A minibinder against a DUF2787 domain-containing protein

The target was a bacterial DUF2787 domain-containing protein, possibly just one domain of it. Its site lay mostly on beta strands and neighbouring loops, where aromatic and aliphatic side chains sat alongside polar and charged ones.

Target sequence: MNKQNKQNIASSFRLALLHQLMDALLNQYDIPSNTRRLALNLKVNQFYKERSGIQPVEIQLERLAPHKPWEVRFVASFDYPTSKAKHLDVSLYFNFKYLWFYQPDIERCELCRPEVQSLFLSWLKAFNDHLRKSKFDTQTLTVISLFS

Starting binder sequence: MFEEIFKEFRKLLESSDDPEEVLEDAADFFAAFIRLAPDDEKDKYKAKVREYQKEFRRILREKKKKAK

Backbone model:
């Protein structure tokens, strides 16, 4: 039996809410009708100056066909590990394709672990709040691939 | 620093039944670093990602040799 179950993951991670938020954001863009995979980037400029605060995030989405709903491939947020770090590093990486989670100083682990689920739900609640309060000052969409 | 997540993708690539899909997904993840980086950091990230992709392609070639 697979330790991770994609059907249970979608429910327990409340992916329907994430997808609803993504659909609302994507309505702001003129997306080619044959787009298969895209990335949405959200960030706050002050984060880079202060090296703290709301972390920049990429949410990558794909769909099975042009008229099918968008589904999350991954959510990745980034941080400077210290105020003096020279480079961004991954802070949280939720991989819904391979069903794993990654965080620095903690090894890769299964997405289905209860502590990972709790962390994602906390992130989702904060992300929703940041969207509602217009906290992100930079939002970009990148088309990654198209259907043939 | 993103050496740790590179090692996790390498493990996945080595064990996967579909290693070319793993390569694509790793590339998609590393592109996120580049997109979210300040402009003055992007060239260094691009250089490092190129190193990682070279290593991933080498592993893929080695897997293909052993499968024959």
């Amino acid at each position: 039996m697979n330790k991770q179950n994609k059907q249970n993951i979608a429910s327990s991670f409340r992916l329907a809410l994430l997808h609803q938020l993504m659909d609302a954001l994507l309505n702001q863009y003129d997306i080619p009708s044959n787009t298969r995979r895209l990335a949405l980037n959200l960030k706050v400029n002050q984060f880079y100056k202060e090296r703290s605060g709301i972390q920049p995030v990429e949410i990558q989405l794909e769909r099975l066909a042009p008229h099918k709903p968008w589904e999350v491939r991954f959510v990745a947020s980034f941080d400077y590990p210290t105020s003096k770090a020279k480079h961004l590093d991954v802070s949280l990486y939720f991989n819904f394709k391979y069903l794993w989670f990654y965080q620095p100083d903690i090894e890769r682990c299964e997405l289905c672990r209860p502590e990972v689920q709790s962390l994602f739900l906390s992130w989702l609640k904060a992300f929703n709040d940041h969207l509602r309060k217009s906290k992100f000052d930079t939002q970009t969409l990148t088309v990654i691939s198209l259907f043939s | 620093m993103f050496e740790e997540i590179f090692k996790e993708f390498r493990k996945l690539l080595e064990s996967s039944d579909d290693p070319e899909e793993v390569l694509e997904d790793a590339a998609d993840f590393f592109a996120a670093f580049i997109r979210l980086a300040p402009d003055d950091e992007k060239d260094k990230y691009k250089a490092k990602v190129r190193e990682y992709q070279k290593e991933f392609r080498r592993i893929l070639r080695e897997k293909k040799k052993k499968a024959k």

All structures and binding effects here were computed rather than measured, and they may be mistaken.

The binder was a helical protein of 68 residues. Its first helix laid Ile5, Phe9 and Leu12 against a target patch that included Tyr93, Trp100 and Tyr102. Its second offered acidic side chains to the target's Arg37, Arg73 and Lys97, and hydrophobic ones to the area around Phe78, while its third met the target loop bearing His87 and Leu88. Each round made one swap in the parent sequence, meaning the best binder so far.

Round 1. E8S, in the first helix, left predicted affinity about where it was. Glu8 had rested against the target's Tyr102 and formed a salt bridge with Arg108, whereas the short serine hardly reached either. A new bridge from binder Lys11 to target Glu107 may have compensated. The swap was not kept.

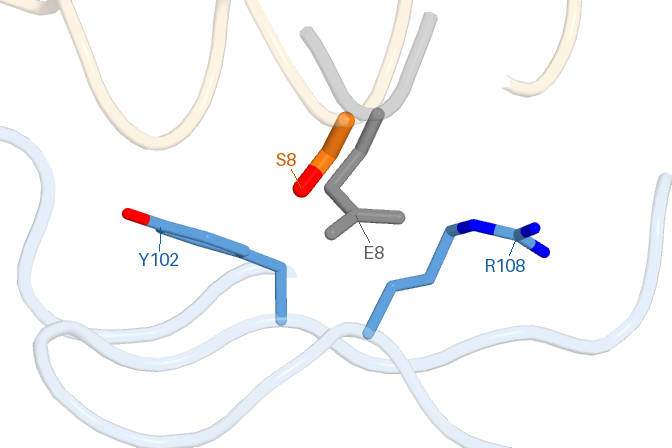
E8S is shown with the old side chain in gray, the new one in orange, and target Tyr102 and Arg108 in blue. These views use one predicted model apiece and draw its polar contacts as dashes; the discussion ignores those that don't recur across predictions.

Round 2. With D25N, in the second helix, the modelled interaction was about as strong as before. The neutral amide gave up a salt bridge to target Arg73 and a hydrogen bond to Tyr98, but stayed against that ring and hydrogen-bonded to Asn95. The trade appeared even, and Asp25 stayed.

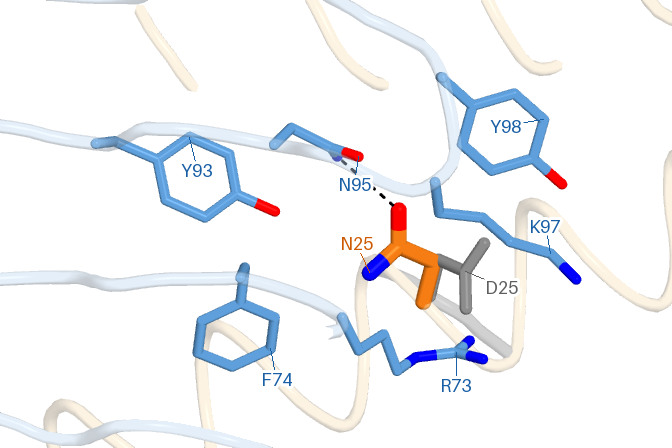
D25N is shown among target Arg73, Asn95, Lys97 and Tyr98.

Round 3. E24W, one position earlier, was expected neither to help nor to hurt. Glu24 had paired with target Arg37, while tryptophan found no lasting partner. That salt bridge seemed dispensable, perhaps because binder Asp28 also engaged the same arginine. The parent sequence stood.

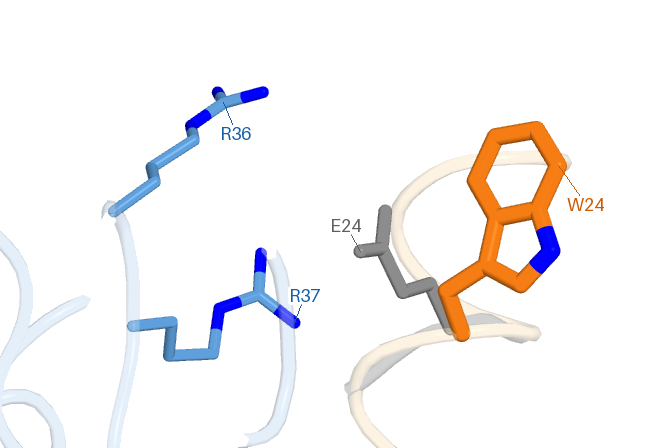
E24W appears beside target Arg36 and Arg37.

Round 4. E4M, early in the first helix, made little difference to predicted binding. Glutamate had hydrogen-bonded to target Tyr102 and the backbone of Asp105, but sat near that aspartate's negative charge. Methionine leaned on target Glu107 instead. Relief from repulsion may have balanced the lost bonds, and the swap was set aside.

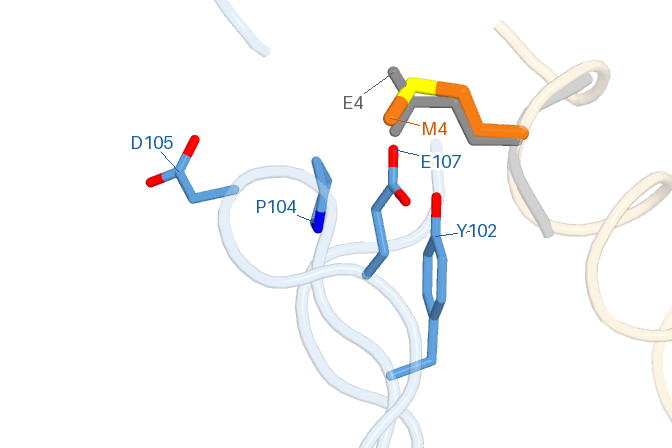
E4M is drawn with target Tyr102, Asp105 and Glu107.

Round 5. A32M, in the second helix, was predicted to destabilize the complex. Alanine had sat against target Glu58, and methionine reached further, to Phe74, Ala76 and Phe78. Meanwhile, binder Phe9, Phe29 and Leu36 lost touch with target Tyr93, Phe78 and Pro56, respectively. The added bulk probably disturbed how the helices were seated, so alanine remained.

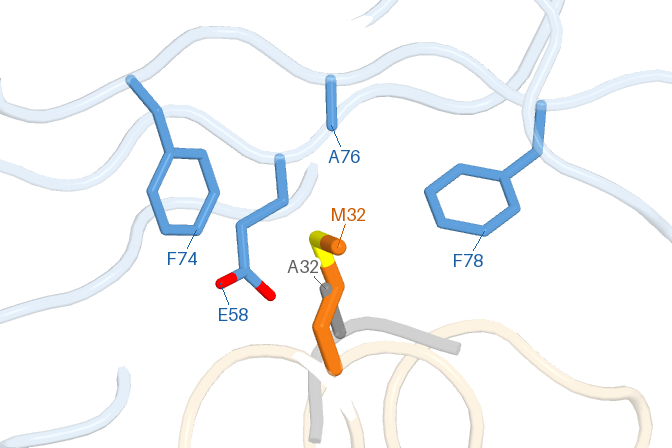
A32M is shown with target Glu58, Phe74, Ala76 and Phe78.

Round 6. Predicted affinity held steady with F2Y, in the loop at the binder's amino terminus. Phenylalanine had only grazed target Asp89, and tyrosine made a backbone hydrogen bond to it. Such a bond can gain little when it replaces one to water, which may explain the result. Phe2 was retained.

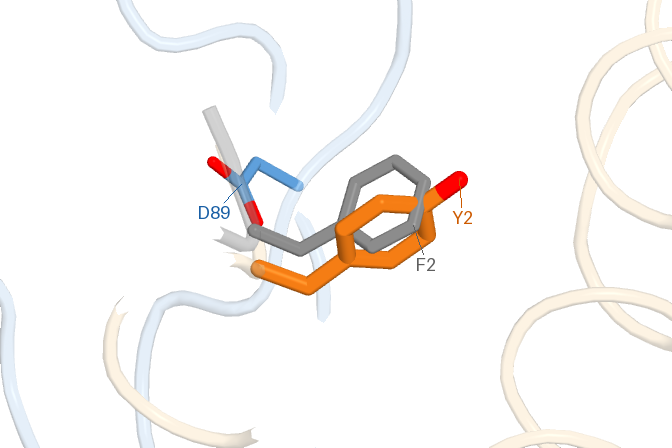
F2Y appears next to target Asp89.

Round 7. L12H, in the first helix, left the modelled interaction essentially unchanged. Leucine had touched both Tyr98 and Trp100 of the target, while the more polar histidine kept only Tyr98. Reaching the tryptophan from here seemed unnecessary, but the swap was not adopted.

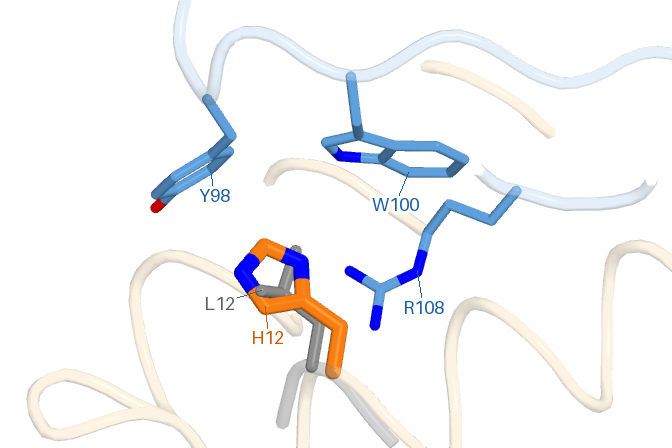
L12H is drawn with target Tyr98, Trp100 and Arg108.

Round 8. With F9V, also in the first helix, predicted affinity decreased. The phenyl ring had lain against target Tyr93 and Trp100, whereas valine made no consistent contact. Its shorter reach was the likely cause, and its branched shape is also less suited to a helix. The parent sequence kept Phe9.

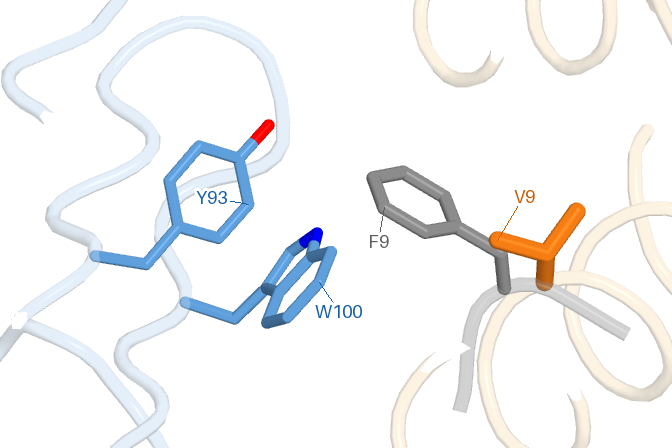
F9V is shown beside target Tyr93 and Trp100.

Round 9. A32R, in the second helix, was predicted to diminish binding severely. Alanine's neighbour, target Glu58, might have offered arginine a salt bridge, but the binder could no longer be placed reliably, so no new contacts could be trusted. Together with the methionine result, this suggested too little room for a long side chain. The swap was rejected.

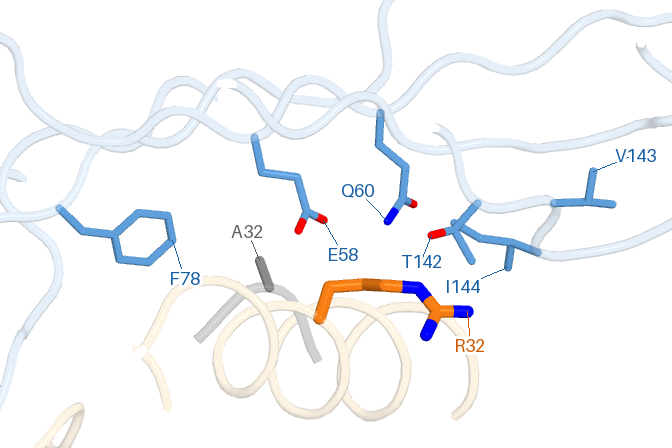
A32R appears with target Glu58, Gln60, Phe78 and Thr142.

Round 10. A37I, in the loop after the second helix, had no clear effect on predicted binding. Like alanine, isoleucine merely brushed target Leu88, so its larger hydrophobic surface went mostly unused at the interface. Elsewhere, binder Glu21 gained salt bridges while Phe29 and Leu36 lost some packing. Ala37 stayed.

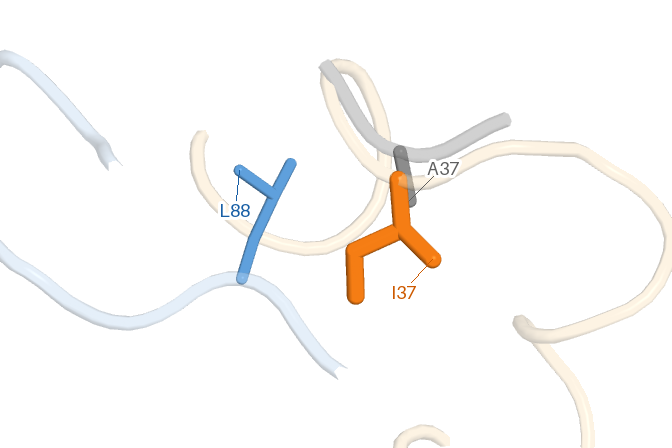
A37I is drawn near target Leu88.

Round 11. L36N, at the end of the second helix, was predicted to stabilize the complex. Leucine had pressed against the target's Asn41, Pro56, Val57, Glu58 and Phe78. Asparagine hydrogen-bonded to Asn41 and Glu58 while preserving the Phe78 contact and a backbone hydrogen bond to Tyr48. An amide, which both donates and accepts hydrogen bonds, plausibly suited this partly polar spot better. Although binder Phe9, Leu12 and Phe29 lost some packing, this design became the parent sequence.

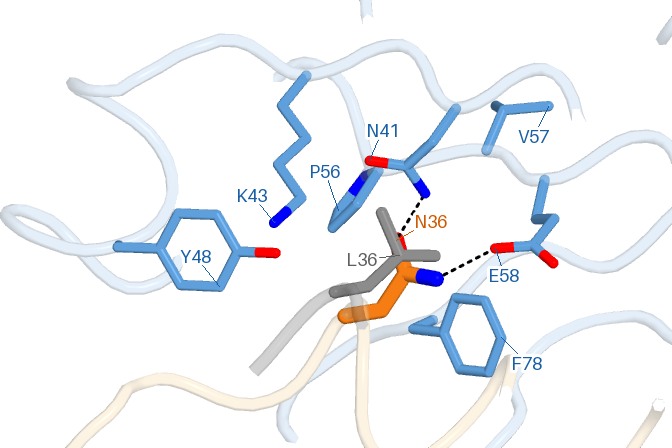
L36N is shown among target Asn41, Tyr48, Glu58 and Phe78.

Round 12. E41T, in the loop before the third helix, roughly matched the new parent sequence in predicted affinity. Glutamate's hydrogen bond to target Tyr80 disappeared, and threonine only skimmed Lys86. Binder Pro38 settled against target Tyr80 and Leu88, possibly making up the difference. The swap was dropped.

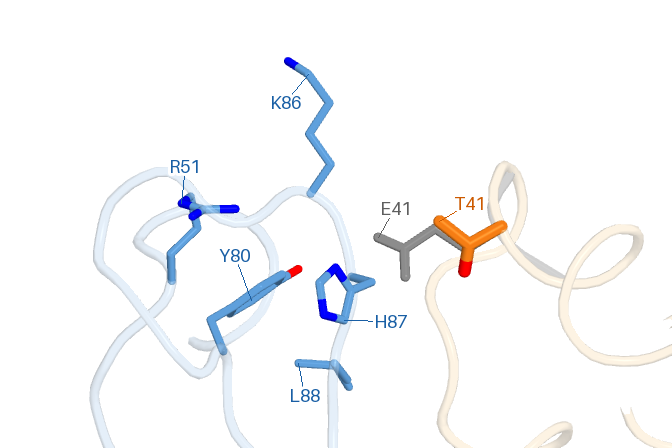
E41T appears with target Tyr80, Lys86 and Leu88.

Round 13. With F33M, in the second helix, the modelled interaction got stronger. In the parent sequence, Phe33 had contacted target Phe78, Asp89 and Val90, yet methionine held no steady contact, so its own interactions did not explain the gain. Binder Phe2 now lay against target Phe78 and Leu88, and binder Met1 against target His87. Removing the ring may have let the amino terminus settle in. The swap was carried forward alongside L36N.

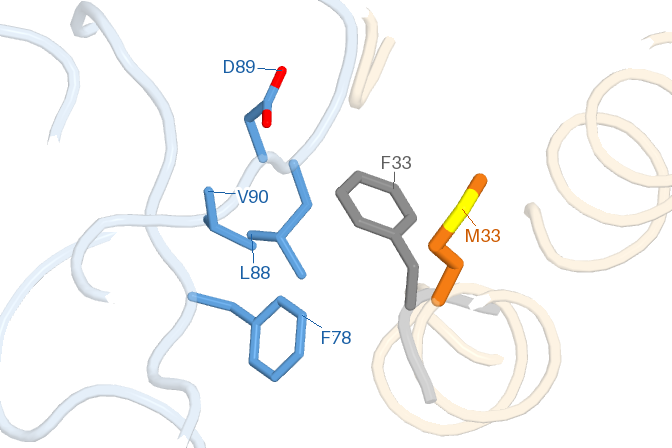
F33M is drawn with target Phe78, Leu88, Asp89 and Val90.

Round 14. D25W, in the second helix, was predicted neither to boost nor to diminish binding. By now, Asp25 formed salt bridges with target Arg37, Arg73 and Lys97 and a hydrogen bond with Tyr98. Tryptophan instead spread across Arg73, Phe74, Asn95, Lys97 and Tyr98, while binder Phe2 lost contacts. Broad packing apparently stood in for charge pairing, and the parent sequence was unchanged.

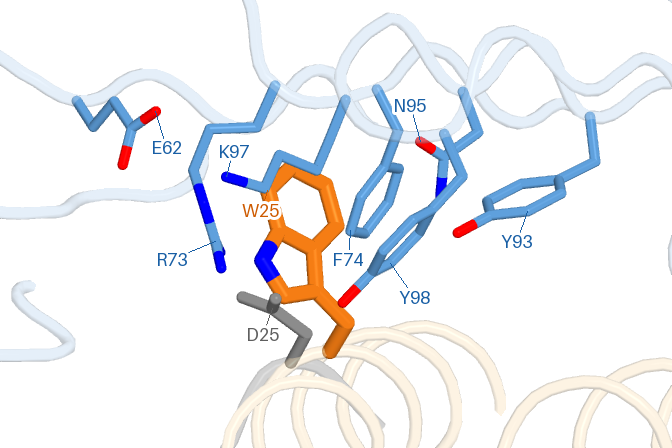
D25W is shown among target Arg73, Phe74, Asn95, Lys97 and Tyr98.

Round 15. The complex was predicted to be about equally stable after Y45F, in the third helix. Removing the hydroxyl cost a hydrogen bond to the backbone of target Leu88, but the ring still rested on His87 and Leu88. The bond therefore looked optional, though contacts also shifted elsewhere. Tyr45 was kept.

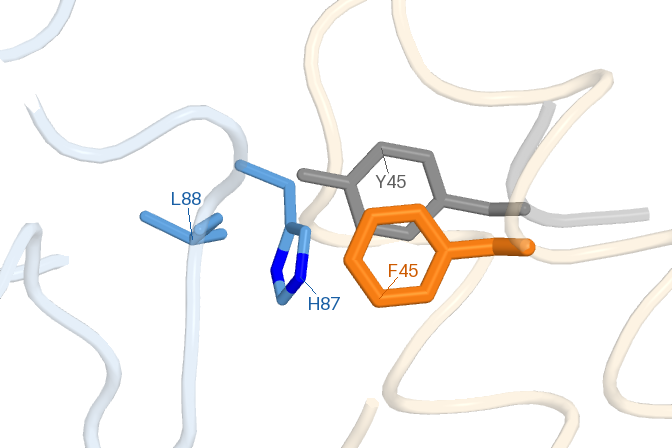
Y45F appears beside target His87 and Leu88.

Round 16. E8T, in the first helix, brought no appreciable change in predicted affinity. Threonine preserved glutamate's packing against target Trp100 and Arg108 but could not form the salt bridge. As with serine earlier, the charge seemed inessential. The swap was not taken up.

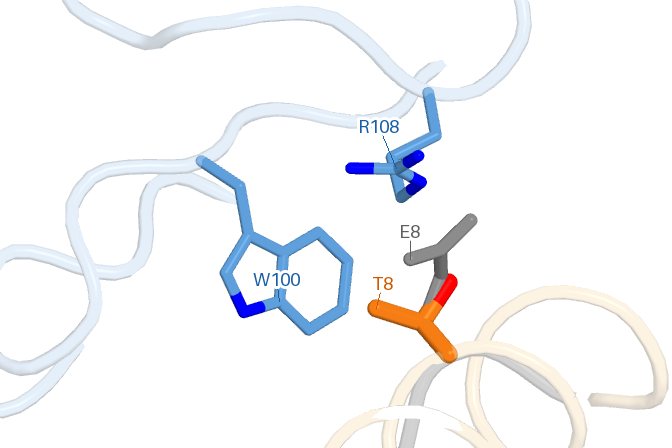
E8T is drawn with target Trp100 and Arg108.

The best design overall came from round 13. It carried L36N and F33M and was predicted to bind more strongly than the starting binder.

Final binder sequence: MFEEIFKEFRKLLESSDDPEEVLEDAADFFAAMIRNAPDDEKDKYKAKVREYQKEFRRILREKKKKAK

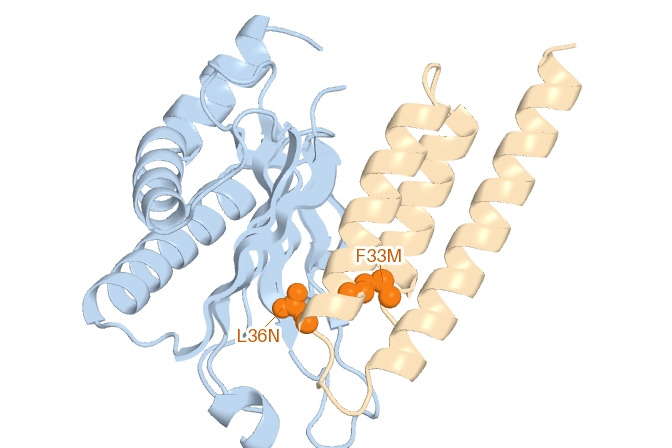
The whole final complex is shown with the target in pale blue, the binder in pale orange, and the side chains that differ from the start as orange spheres.

Taken together, the predictions favored a binder that matched both the hydrophobic and the polar parts of this site. In the final model, binder Ile5 and Phe29 covered target Val90 and Tyr93, binder Phe2 lay against target Phe78 and Leu88, and a ring at binder position 45 met the target's His87 loop. Acidic residues at binder positions 21, 24, 25 and 28 faced the target's basic patch, and binder Arg35 paired with target Glu58. Several of these positions, including 5, 29 and 35, were never varied, so their importance was inferred from contacts alone. The charges at positions 4, 8, 24, 25 and 41 could each be removed singly at little predicted cost.

The clearest preferences were for a small side chain at binder position 32, an amide at 36 to bond with target Asn41 and Glu58, and methionine over phenylalanine at 33, at least with Asn36 present. The predictions argued against long side chains at 32, especially arginine, and against shrinking Phe9 to valine, although that was tested only in the starting design, where its ring still touched the target.